# Shaping a nanobody against a DUF3293 protein

The target, a DUF3293 domain-containing protein from a Saprospiraceae bacterium, poses a problem of mixed chemistry. Its site sets aliphatic and aromatic side chains among loops rich in proline and aspartate, with arginines close by. A binder must cover the greasy surface without stranding charges.

Target sequence: MDDSYRPIDERLLEAFRQTTYRIFDPPVEIRIGQPNAELDALLLRLSRQNWFFITAWNPGARPLSEADNRRRQRTLLDGLRREDWTVLSGESVADAGDWPPEPSYWVAGAGREAAIAWGRKFGQAAVVFGTLYRRPELLWLQ

Starting nanobody: QVQLVESGGGLVQAEGSLRLSCLVSGDTAGVYFEGWYRQAPGKQREFVARINWDGTTNYADSVRGRFTISKDNSKKTLYLQMGSLQPEDTAVYYCRLGGPVSYWGQGTQVTVSS

Here is the predicted structure of the unmutated complex.
Amino acid sequence: MDDSYRPIDERLLEAFRQTTYRIFDPPVEIRIGQPNAELDALLLRLSRQNWFFITAWNPGARPLSEADNRRRQRTLLDGLRREDWTVLSGESVADAGDWPPEPSYWVAGAGREAAIAWGRKFGQAAVVFGTLYRRPELLWLQ
Amino acid sequence: QVQLVESGGGLVQAEGSLRLSCLVSGDTAGVYFEGWYRQAPGKQREFVARINWDGTTNYADSVRGRFTISKDNSKKTLYLQMGSLQPEDTAVYYCRLGGPVSYWGQGTQVTVSS
């Protein structure tokens, strides 16, 4: 039950893998390491190959006030919209279920290096990245 | 390394009060809420109270109105003020930090005599 003896990075990675990453509209649920036909269909409809899932919420998995998180999220969205990318709203929902979902964005048209750069720019411990017909992967940024 | 040190437990008469403390040290990355749980003899560990990252609080129905959770960030201490204590409140009380990462204290005994 208590696994506090394990490295923090390992415990965070486990928690992030035990999470559902949702797109609200169209409704798509993404799981790390699992094939996703609805996600592939969405990418095909958009004529996009690559995507990532990102939030500005609670950087480094360290909670901020709701006001600070909302301000950071607005900055993230404004920045993403300046790129030639598709940006859809969503959230991450942990399997554990004992904390609120984190508002997030699904971003298509951006490659792996962009996913890493944007995740680091907003201080995130990880981002989710994927490619058409490939399994979503978790990119550790710390 | 994160350490949680509970204190303030003990023996108290029914209708009495106690304040539990949980001193938090170390890097608390991944912690989104802080709370108290309890385990009575022969029972499963149960939720008592929680304070969330946005400052909102939640209480188990059995303690609502009698217990108050609070924290002092400058002292890195989580508190549980327990009032109107009854024998049914007798349990080991555990401090918990939860979220993507979770930590448990070792517990402090609270015994309420009639």
């Amino acid at each position: 039950m208590d696994d506090s003896y394990r490295p923090i990075d390992e415990r965070l990675l486990e928690a992030f893998r035990q999470t559902t990453y949702r797109i609200f509209d169209p409704p798509v649920e993404i799981r790390i390491g699992q094939p996703n036909a609805e996600l592939d269909a969405l990418l095909l409809r958009l004529s996009r190959q690559n995507w990532f899932f990102i939030t500005a919420w609670n950087p480094g998995a360290r909670p901020l006030s709701e006001a600070d998180n909302r301000r950071r999220q607005r900055t993230l969205l404004d920045g993403l919209r300046r790129e030639d990318w598709t940006v859809l709203s969503g959230e991450s929902v942990a399997d554990a279920g004992d904390w609120p979902p984190e508002p997030s964005y699904w971003v298509a048209g951006a490659g792996r290096e962009a996913a890493i750069a944007w995740g680091r720019k907003f201080g995130q411990a990880a981002v989710v990245f994927g490619t058409l017909y490939r399994r979503p992967e978790l990119l550790w940024l710390q | 390394q994160v350490q949680l040190v509970e204190s303030g437990g003990g023996l108290v008469q029914a209708e009495g009060s106690l304040r539990l403390s949980c001193l938090v040290s170390g890097d608390t990355a991944g912690v989104y809420f802080e709370g108290w749980y309890r385990q009575a003899p022969g029972k499963q560990r149960e939720f008592v109270a929680r304070i969330n990252w946005d400052g909102t609080t939640n209480y188990a129905d059995s303690v609502r109105g009698r217990f108050t959770i609070s924290k002092d960030n400058s002292k890195k201490t989580l508190y549980l003020q327990m009032g109107s204590l009854q024998p049914e409140d007798t349990a080991v009380y555990y401090c918990r930090l939860g979220g993507p990462v979770s930590y448990w204290g070792q517990g402090t005994q609270v015994t309420v005599s009639s």

Structures and outcomes here are all computed predictions, with no measured affinity behind them. Numbering is sequential along each chain rather than by an antibody scheme. Edited residues always belong to the binder, and the residues they contact to the target. Each candidate is built on, and compared with, the current lead, which begins as the starting nanobody.

## 1. Gly99 to Pro

Gly99, in CDR3, only grazes the target's Trp99. The candidate ranks lower, and no reliable pose emerges. Proline may forbid a backbone shape that glycine allows.

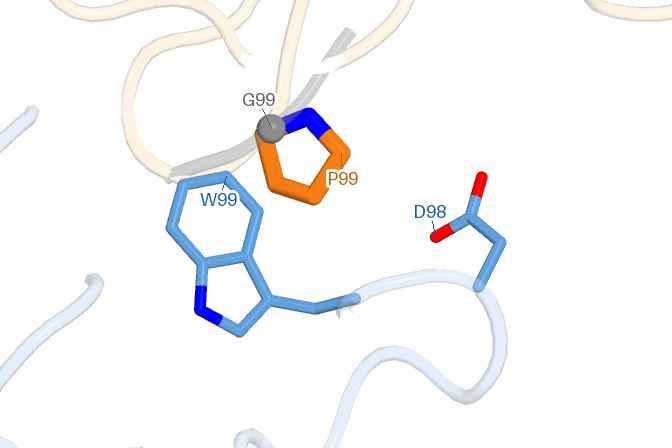
Gly99 to Pro beside target Asp98 and Trp99, with the old side chain gray, the new one orange and target residues blue. Each close-up shows one of several predicted models, with close polar atoms joined by dashes; the discussion ignores those that don't recur across predictions.

## 2. Gly30 to Ala, Tyr32 to Asn

In CDR1, Gly30 makes a backbone hydrogen bond with target Ala61, while Tyr32 lies against Ala61, Pro63, Trp99 and Glu102, hydrogen-bonding to the last. The pair is predicted to be harmful. The pose becomes uncertain, perhaps because asparagine cannot replace the ring's broad surface.

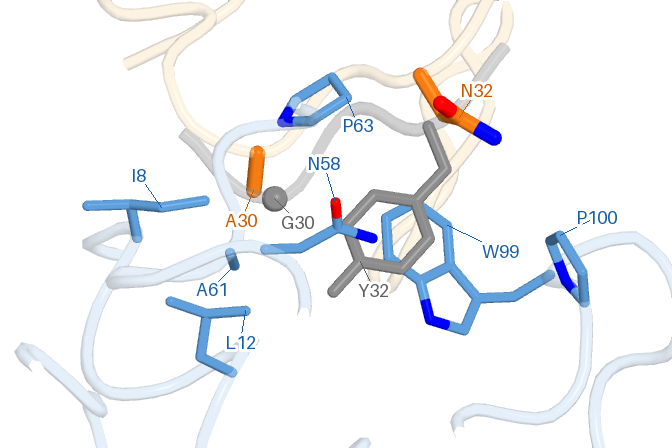
Tyr32 to Asn and Gly30 to Ala, with target Ala61, Pro63 and Trp99.

## 3. Pro100 to Leu

The binder's Pro100, in CDR3, rests on target Leu12 and Trp99. With this edit the modelled interaction gets much stronger, and the candidate becomes the lead.

Leu100 reaches Ala15 and Phe16 while keeping Trp99, so its length and shape probably suit this hydrophobic patch. Elsewhere, binder Trp53 gains Leu64 and Ser65, and binder Tyr32 trades Ala61, Pro63 and its Glu102 hydrogen bond for the target's Pro100.

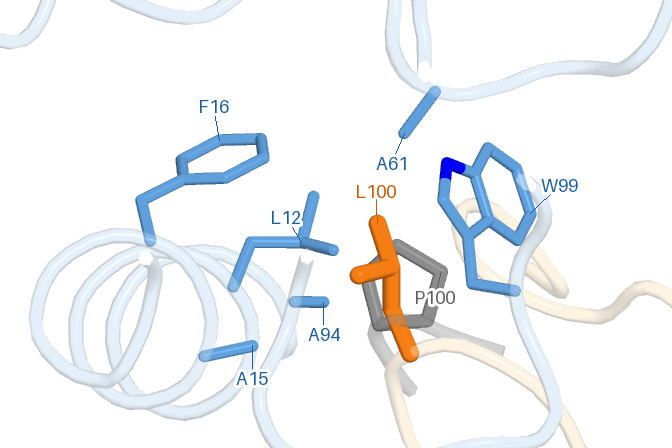
Pro100 to Leu among target Leu12, Ala15, Phe16 and Trp99.

## 4. Asp27 to Tyr, Gly30 to Ser, Ser102 to Thr

Asp27 (CDR1) touches target Ile8 and forms a salt bridge with Arg62. Gly30 bonds to Ala61, and the backbone of Ser102 (CDR3) to Arg11. This candidate ranks lower.

Tyr27 and Ser30 only brush the target, while Thr102 keeps the Arg11 bond and adds one to Asp98. That gain apparently cannot repay two lost CDR1 anchors.

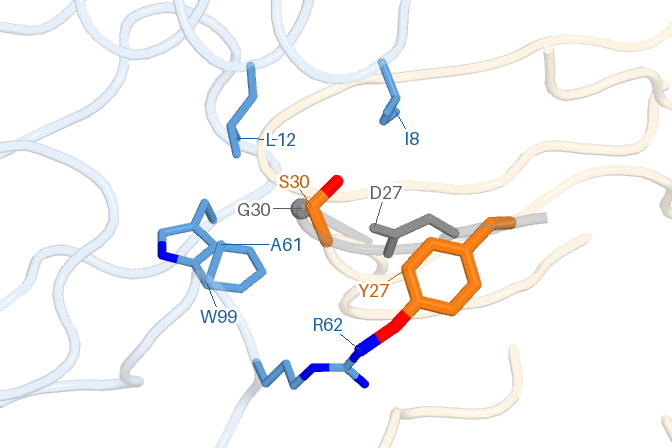
Gly30 to Ser and Asp27 to Tyr, near target Ile8, Ala61 and Arg62.

## 5. Arg50 to Lys, Trp53 to Phe

In CDR2, Arg50 has no lasting contact, and Trp53 covers target Pro63, Leu64 and Ser65. The edits are predicted to be advantageous, and both carry forward.

Phe53 keeps Pro63 and Leu64, and Lys50 just reaches Asp98. Binder Tyr32 regains Pro63, though binder Arg96 loses its salt bridge to Asp98. The smaller ring may fit this loop more neatly, but either edit could be responsible.

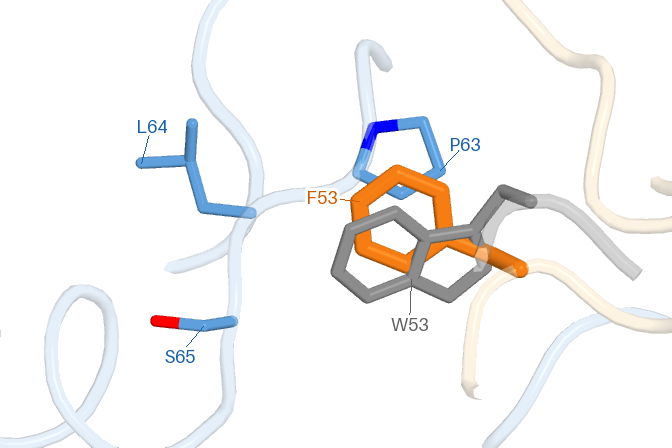
Trp53 to Phe beside target Pro63, Leu64 and Ser65.

## 6. Ala29 to Asp, Tyr32 to Ala, Ser102 to Arg

Ala29 (CDR1) sits against target Ile8 and Arg62, Tyr32 against Pro63, Trp99 and Pro100, and Ser102 now hydrogen-bonds to Asp3. The combination is predicted to be severely damaging, leaving no dependable pose. Removing a ring while adding charges at two small positions offers several possible causes.

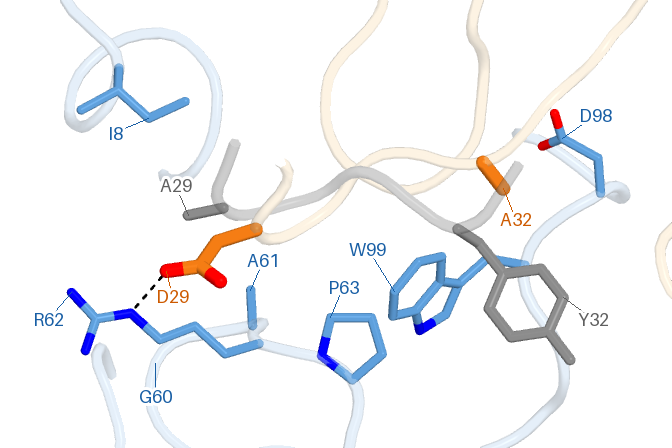
Ala29 to Asp and Tyr32 to Ala, with target Ile8, Arg62, Pro63 and Trp99.

## 7. Phe53 to Val, Leu100 to Tyr

Phe53 contacts target Pro63 and Leu64; in this lead, Leu100 contacts Ala15 and Trp99. The modelled interaction gets weaker.

Tyr100 spreads further, over Leu12, Phe16, Ala61 and Ala94, and hydrogen-bonds to Trp99, while Val53 loses Leu64. Either that loss or a crowded tyrosine could outweigh the added contacts.

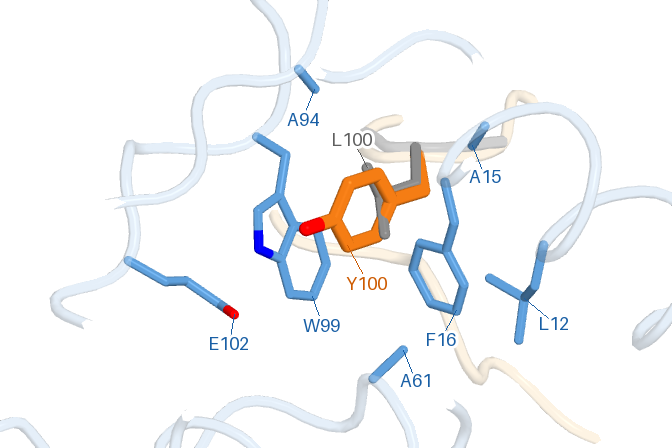
Leu100 to Tyr among target Leu12, Ala15, Phe16 and Trp99.

## 8. Val101 to Ile, Ser102 to Pro, Tyr103 to Trp

Along CDR3, Val101 touches target Arg11 and Ser102 bonds to Asp3. Tyr103 lies on Asp3, Ser4 and Arg11, with a hydrogen bond to the arginine. The candidate ranks below the lead.

Ile101 adds Leu12, and Trp103 keeps the packing without the hydrogen bond. Pro102 bonds to Arg11 instead of Asp3. Proline has no backbone NH to donate, which may contribute.

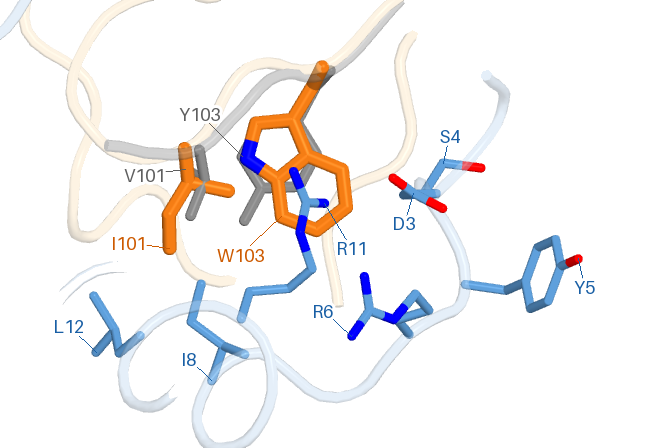
Tyr103 to Trp and Val101 to Ile, with target Asp3, Ser4, Arg11 and Leu12.

## 9. Leu100 to Ile

Leu100 nestles against target Ala15 and Trp99. Its isomer is predicted to be harmful.

Ile100 keeps both partners and adds Phe16 and Ala94, and the binder gains polar contacts with Asp98 and Asp2. The contacts do not explain the result; branching next to the backbone may suit this loop less well.

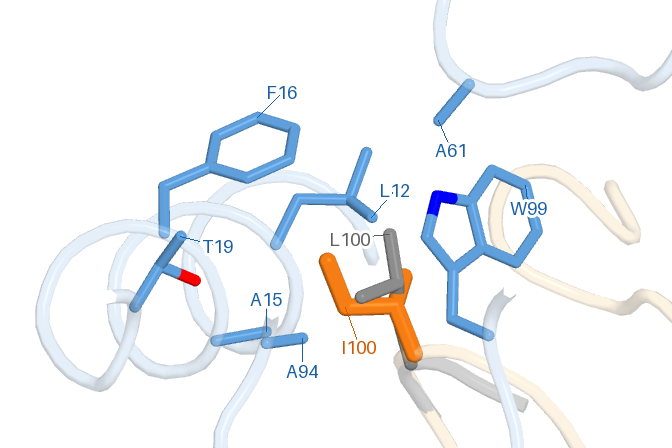
Leu100 to Ile among target Ala15, Phe16, Ala94 and Trp99.

## 10. Gly99 to Arg, Leu100 to Ala

Gly99 skims target Ala96, Asp98 and Trp99, next to Leu100 on Ala15 and Trp99. The candidate ranks far lower and has no convincing pose. Alanine probably underfills the hydrophobic patch, and arginine may lack room.

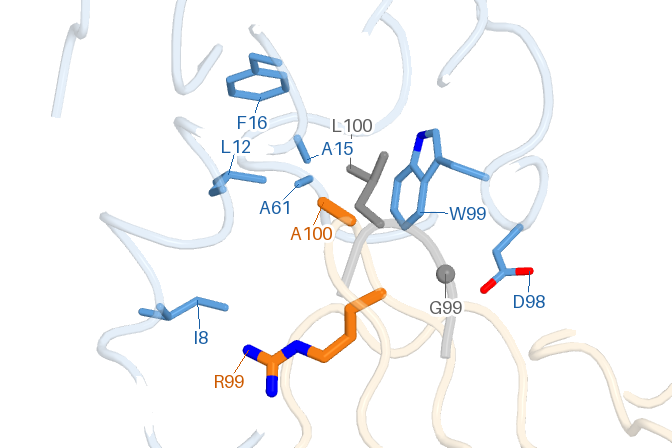
Leu100 to Ala and Gly99 to Arg, with target Ala15, Asp98 and Trp99.

## 11. Ser102 to Val

Ser102 holds target Asp3 through backbone hydrogen bonding. With valine, the modelled interaction weakens.

Val102 makes a backbone bond to Arg11 instead. Since this edit stands alone, it suggests that small, polar serine helps the main chain settle against Asp3.

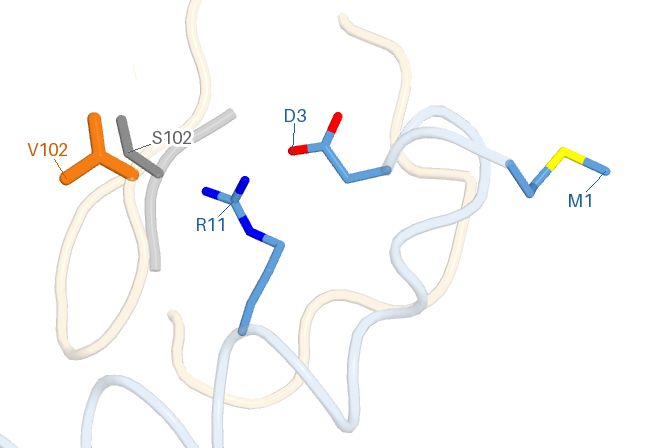
Ser102 to Val near target Met1, Asp3 and Arg11.

## 12. Phe53 to Ser, Ser102 to Asn, Tyr103 to Ser

Phe53 covers target Pro63 and Leu64, Ser102 bonds to Asp3, and Tyr103 spans Asp3, Ser4 and Arg11. These edits are predicted to be very damaging. No trustworthy pose remains, plausibly because two rings vanish from separate parts of the interface.

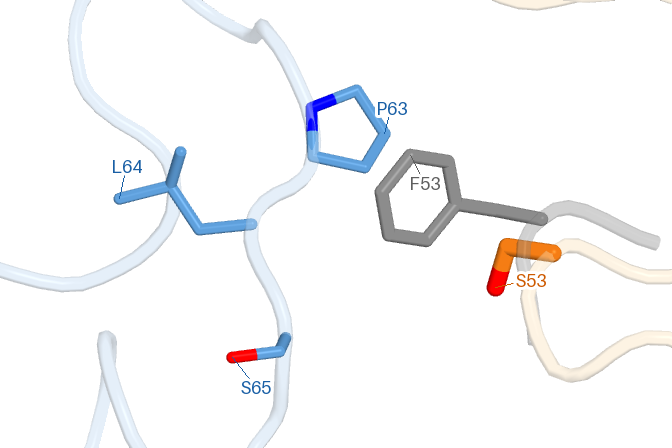
Phe53 to Ser, laid onto the earlier design's pose, beside target Pro63, Leu64 and Ser65.

## 13. Asn52 to Arg, Thr56 to Val, Tyr103 to Phe

Asn52 and Thr56, in CDR2, make no persistent contact. Tyr103 rests on target Asp3, Ser4 and Arg11 and hydrogen-bonds to the last. The candidate ranks higher and takes the lead with all three edits.

Arg52 and Val56 also lack steady partners. Phe103 keeps the packing without the hydrogen bond, suggesting that the hydroxyl is dispensable. Binder Arg96 recovers its Asp98 salt bridge, and in the binder's framework Gln1 meets Tyr5 and Trp104 forms a backbone bond to Asp2. No single edit can be credited.

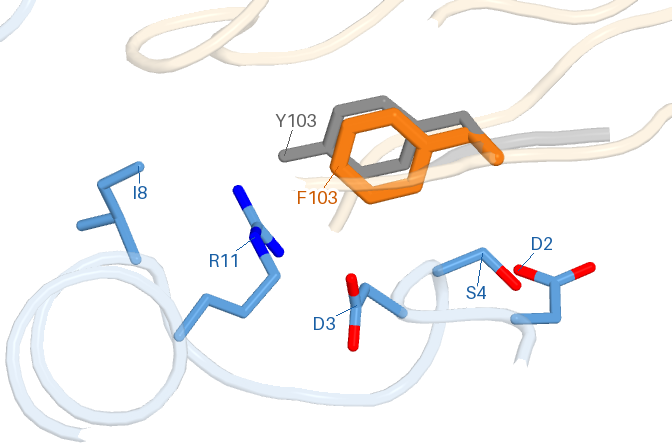
Tyr103 to Phe with target Asp2, Asp3, Ser4 and Arg11.

## 14. Gly30 to Ala, Leu100 to Val

Gly30 bonds to the backbone of target Ala61, and Leu100 touches Ala15 and Trp99. The modelled interaction gets much weaker.

Ala30 preserves its bond, but Val100 retains only Trp99, and binder Phe103 loses Arg11. Valine seems too short, although the alanine may share the blame.

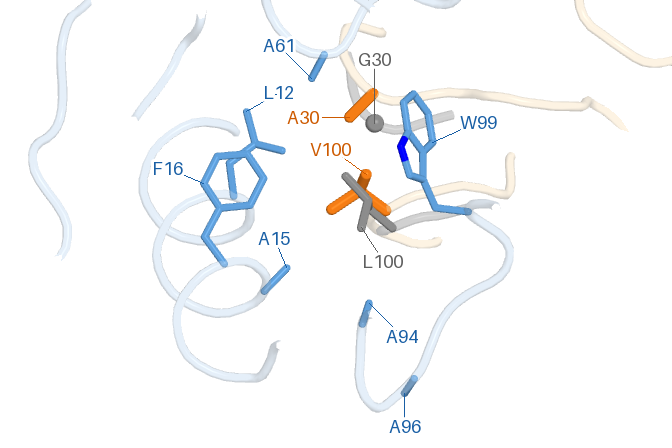
Leu100 to Val and Gly30 to Ala, with target Ala15, Ala61 and Trp99.

## 15. Tyr32 to Arg

Tyr32 lies against target Pro63, Trp99 and Pro100. Arginine here is predicted to be harmful.

Arg32 touches the same residues, while binder Leu100 gains Phe16 and binder Trp104 loses its Asp2 bond. A flat ring probably complements prolines and tryptophan better than a flexible, charged chain.

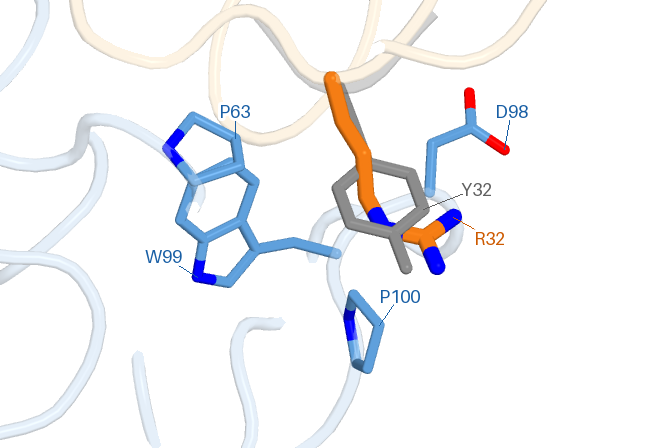
Tyr32 to Arg among target Pro63, Asp98, Trp99 and Pro100.

## 16. Asp27 to Glu, Gly99 to Thr, Ser102 to Pro

Asp27 touches target Ile8, makes a backbone bond to Arg11 and pairs with Arg62. Gly99 lightly meets Ala96, Asp98 and Trp99, and Ser102 bonds to Asp3. This candidate falls far below the lead in rank.

Glu27 loses both arginines despite keeping its charge, Thr99 makes only glancing contact, and Pro102 leaves Asp3 for Asp98. Binder Ala29 and Trp104 also lose Arg62 and Asp2, respectively. Both loops seem to have slipped from their anchors.

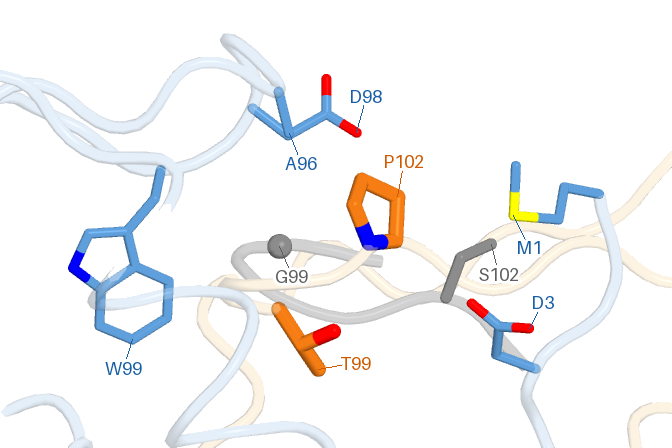
Ser102 to Pro and Gly99 to Thr, near target Asp3, Asp98 and Trp99.

## 17. Asp27 to Phe, Val101 to Gly

Asp27 engages target Ile8, Arg11 and Arg62, while Val101 leans on Arg11. The pair is predicted to be highly damaging, and the pose is unresolved. Phenylalanine cannot form the salt bridge, and glycine removes a packing side chain; either may matter.

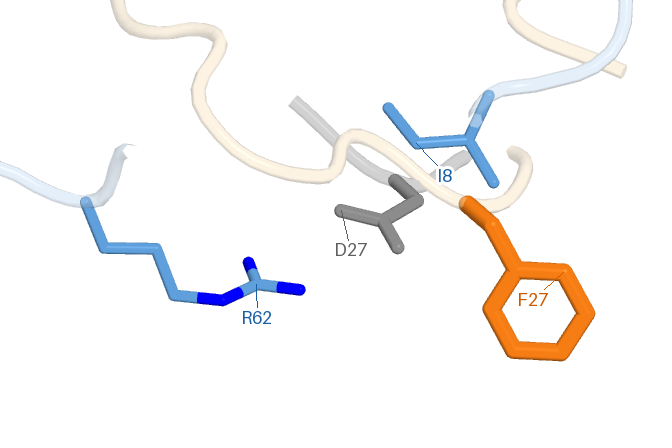
Asp27 to Phe, laid onto the earlier design's pose, beside target Ile8 and Arg62.

## The resulting design

Candidate 13 is the best overall, ranking far above the start with a confidently predicted interface. It carries Arg50 to Lys, Asn52 to Arg, Trp53 to Phe, Thr56 to Val, Pro100 to Leu and Tyr103 to Phe.

Final sequence: QVQLVESGGGLVQAEGSLRLSCLVSGDTAGVYFEGWYRQAPGKQREFVAKIRFDGVTNYADSVRGRFTISKDNSKKTLYLQMGSLQPEDTAVYYCRLGGLVSFWGQGTQVTVSS

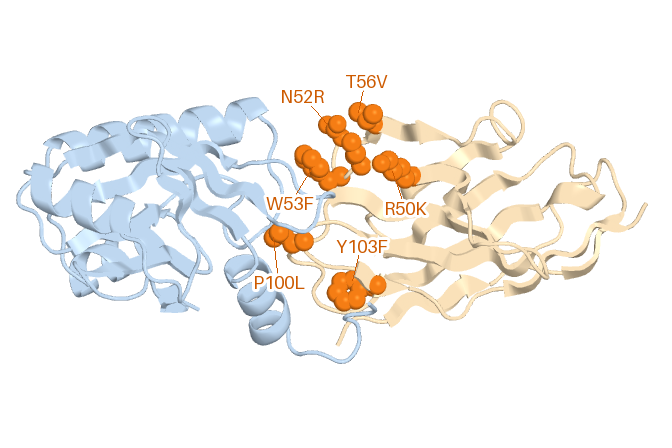
The final complex, with the target pale blue, the binder pale orange and side chains that differ from the start as orange spheres.

## What this target wants

Above all, the predictions favor leucine at binder position 100, against target Ala15 and Trp99. Around it they favor rings: binder Tyr32 on the target's prolines and Trp99, Phe53 on Pro63 and Leu64, and Phe103 on Asp3, Ser4 and Arg11.

Polar anchors complete the modelled interface. Binder Asp27 and Arg96 form salt bridges with target Arg62 and Asp98, while binder Gly30 and Ser102 pair their backbones with target Ala61 and Asp3.

Single edits argue against isoleucine at binder position 100, proline at 99, valine at 102 and arginine at 32. Less certainly, combined edits argue against replacing the binder's Asp27, enlarging its glycines, or shrinking Leu100 and the rings. Added contacts alone are a poor guide, since the predictions appear to reward side-chain shape and well-placed backbones.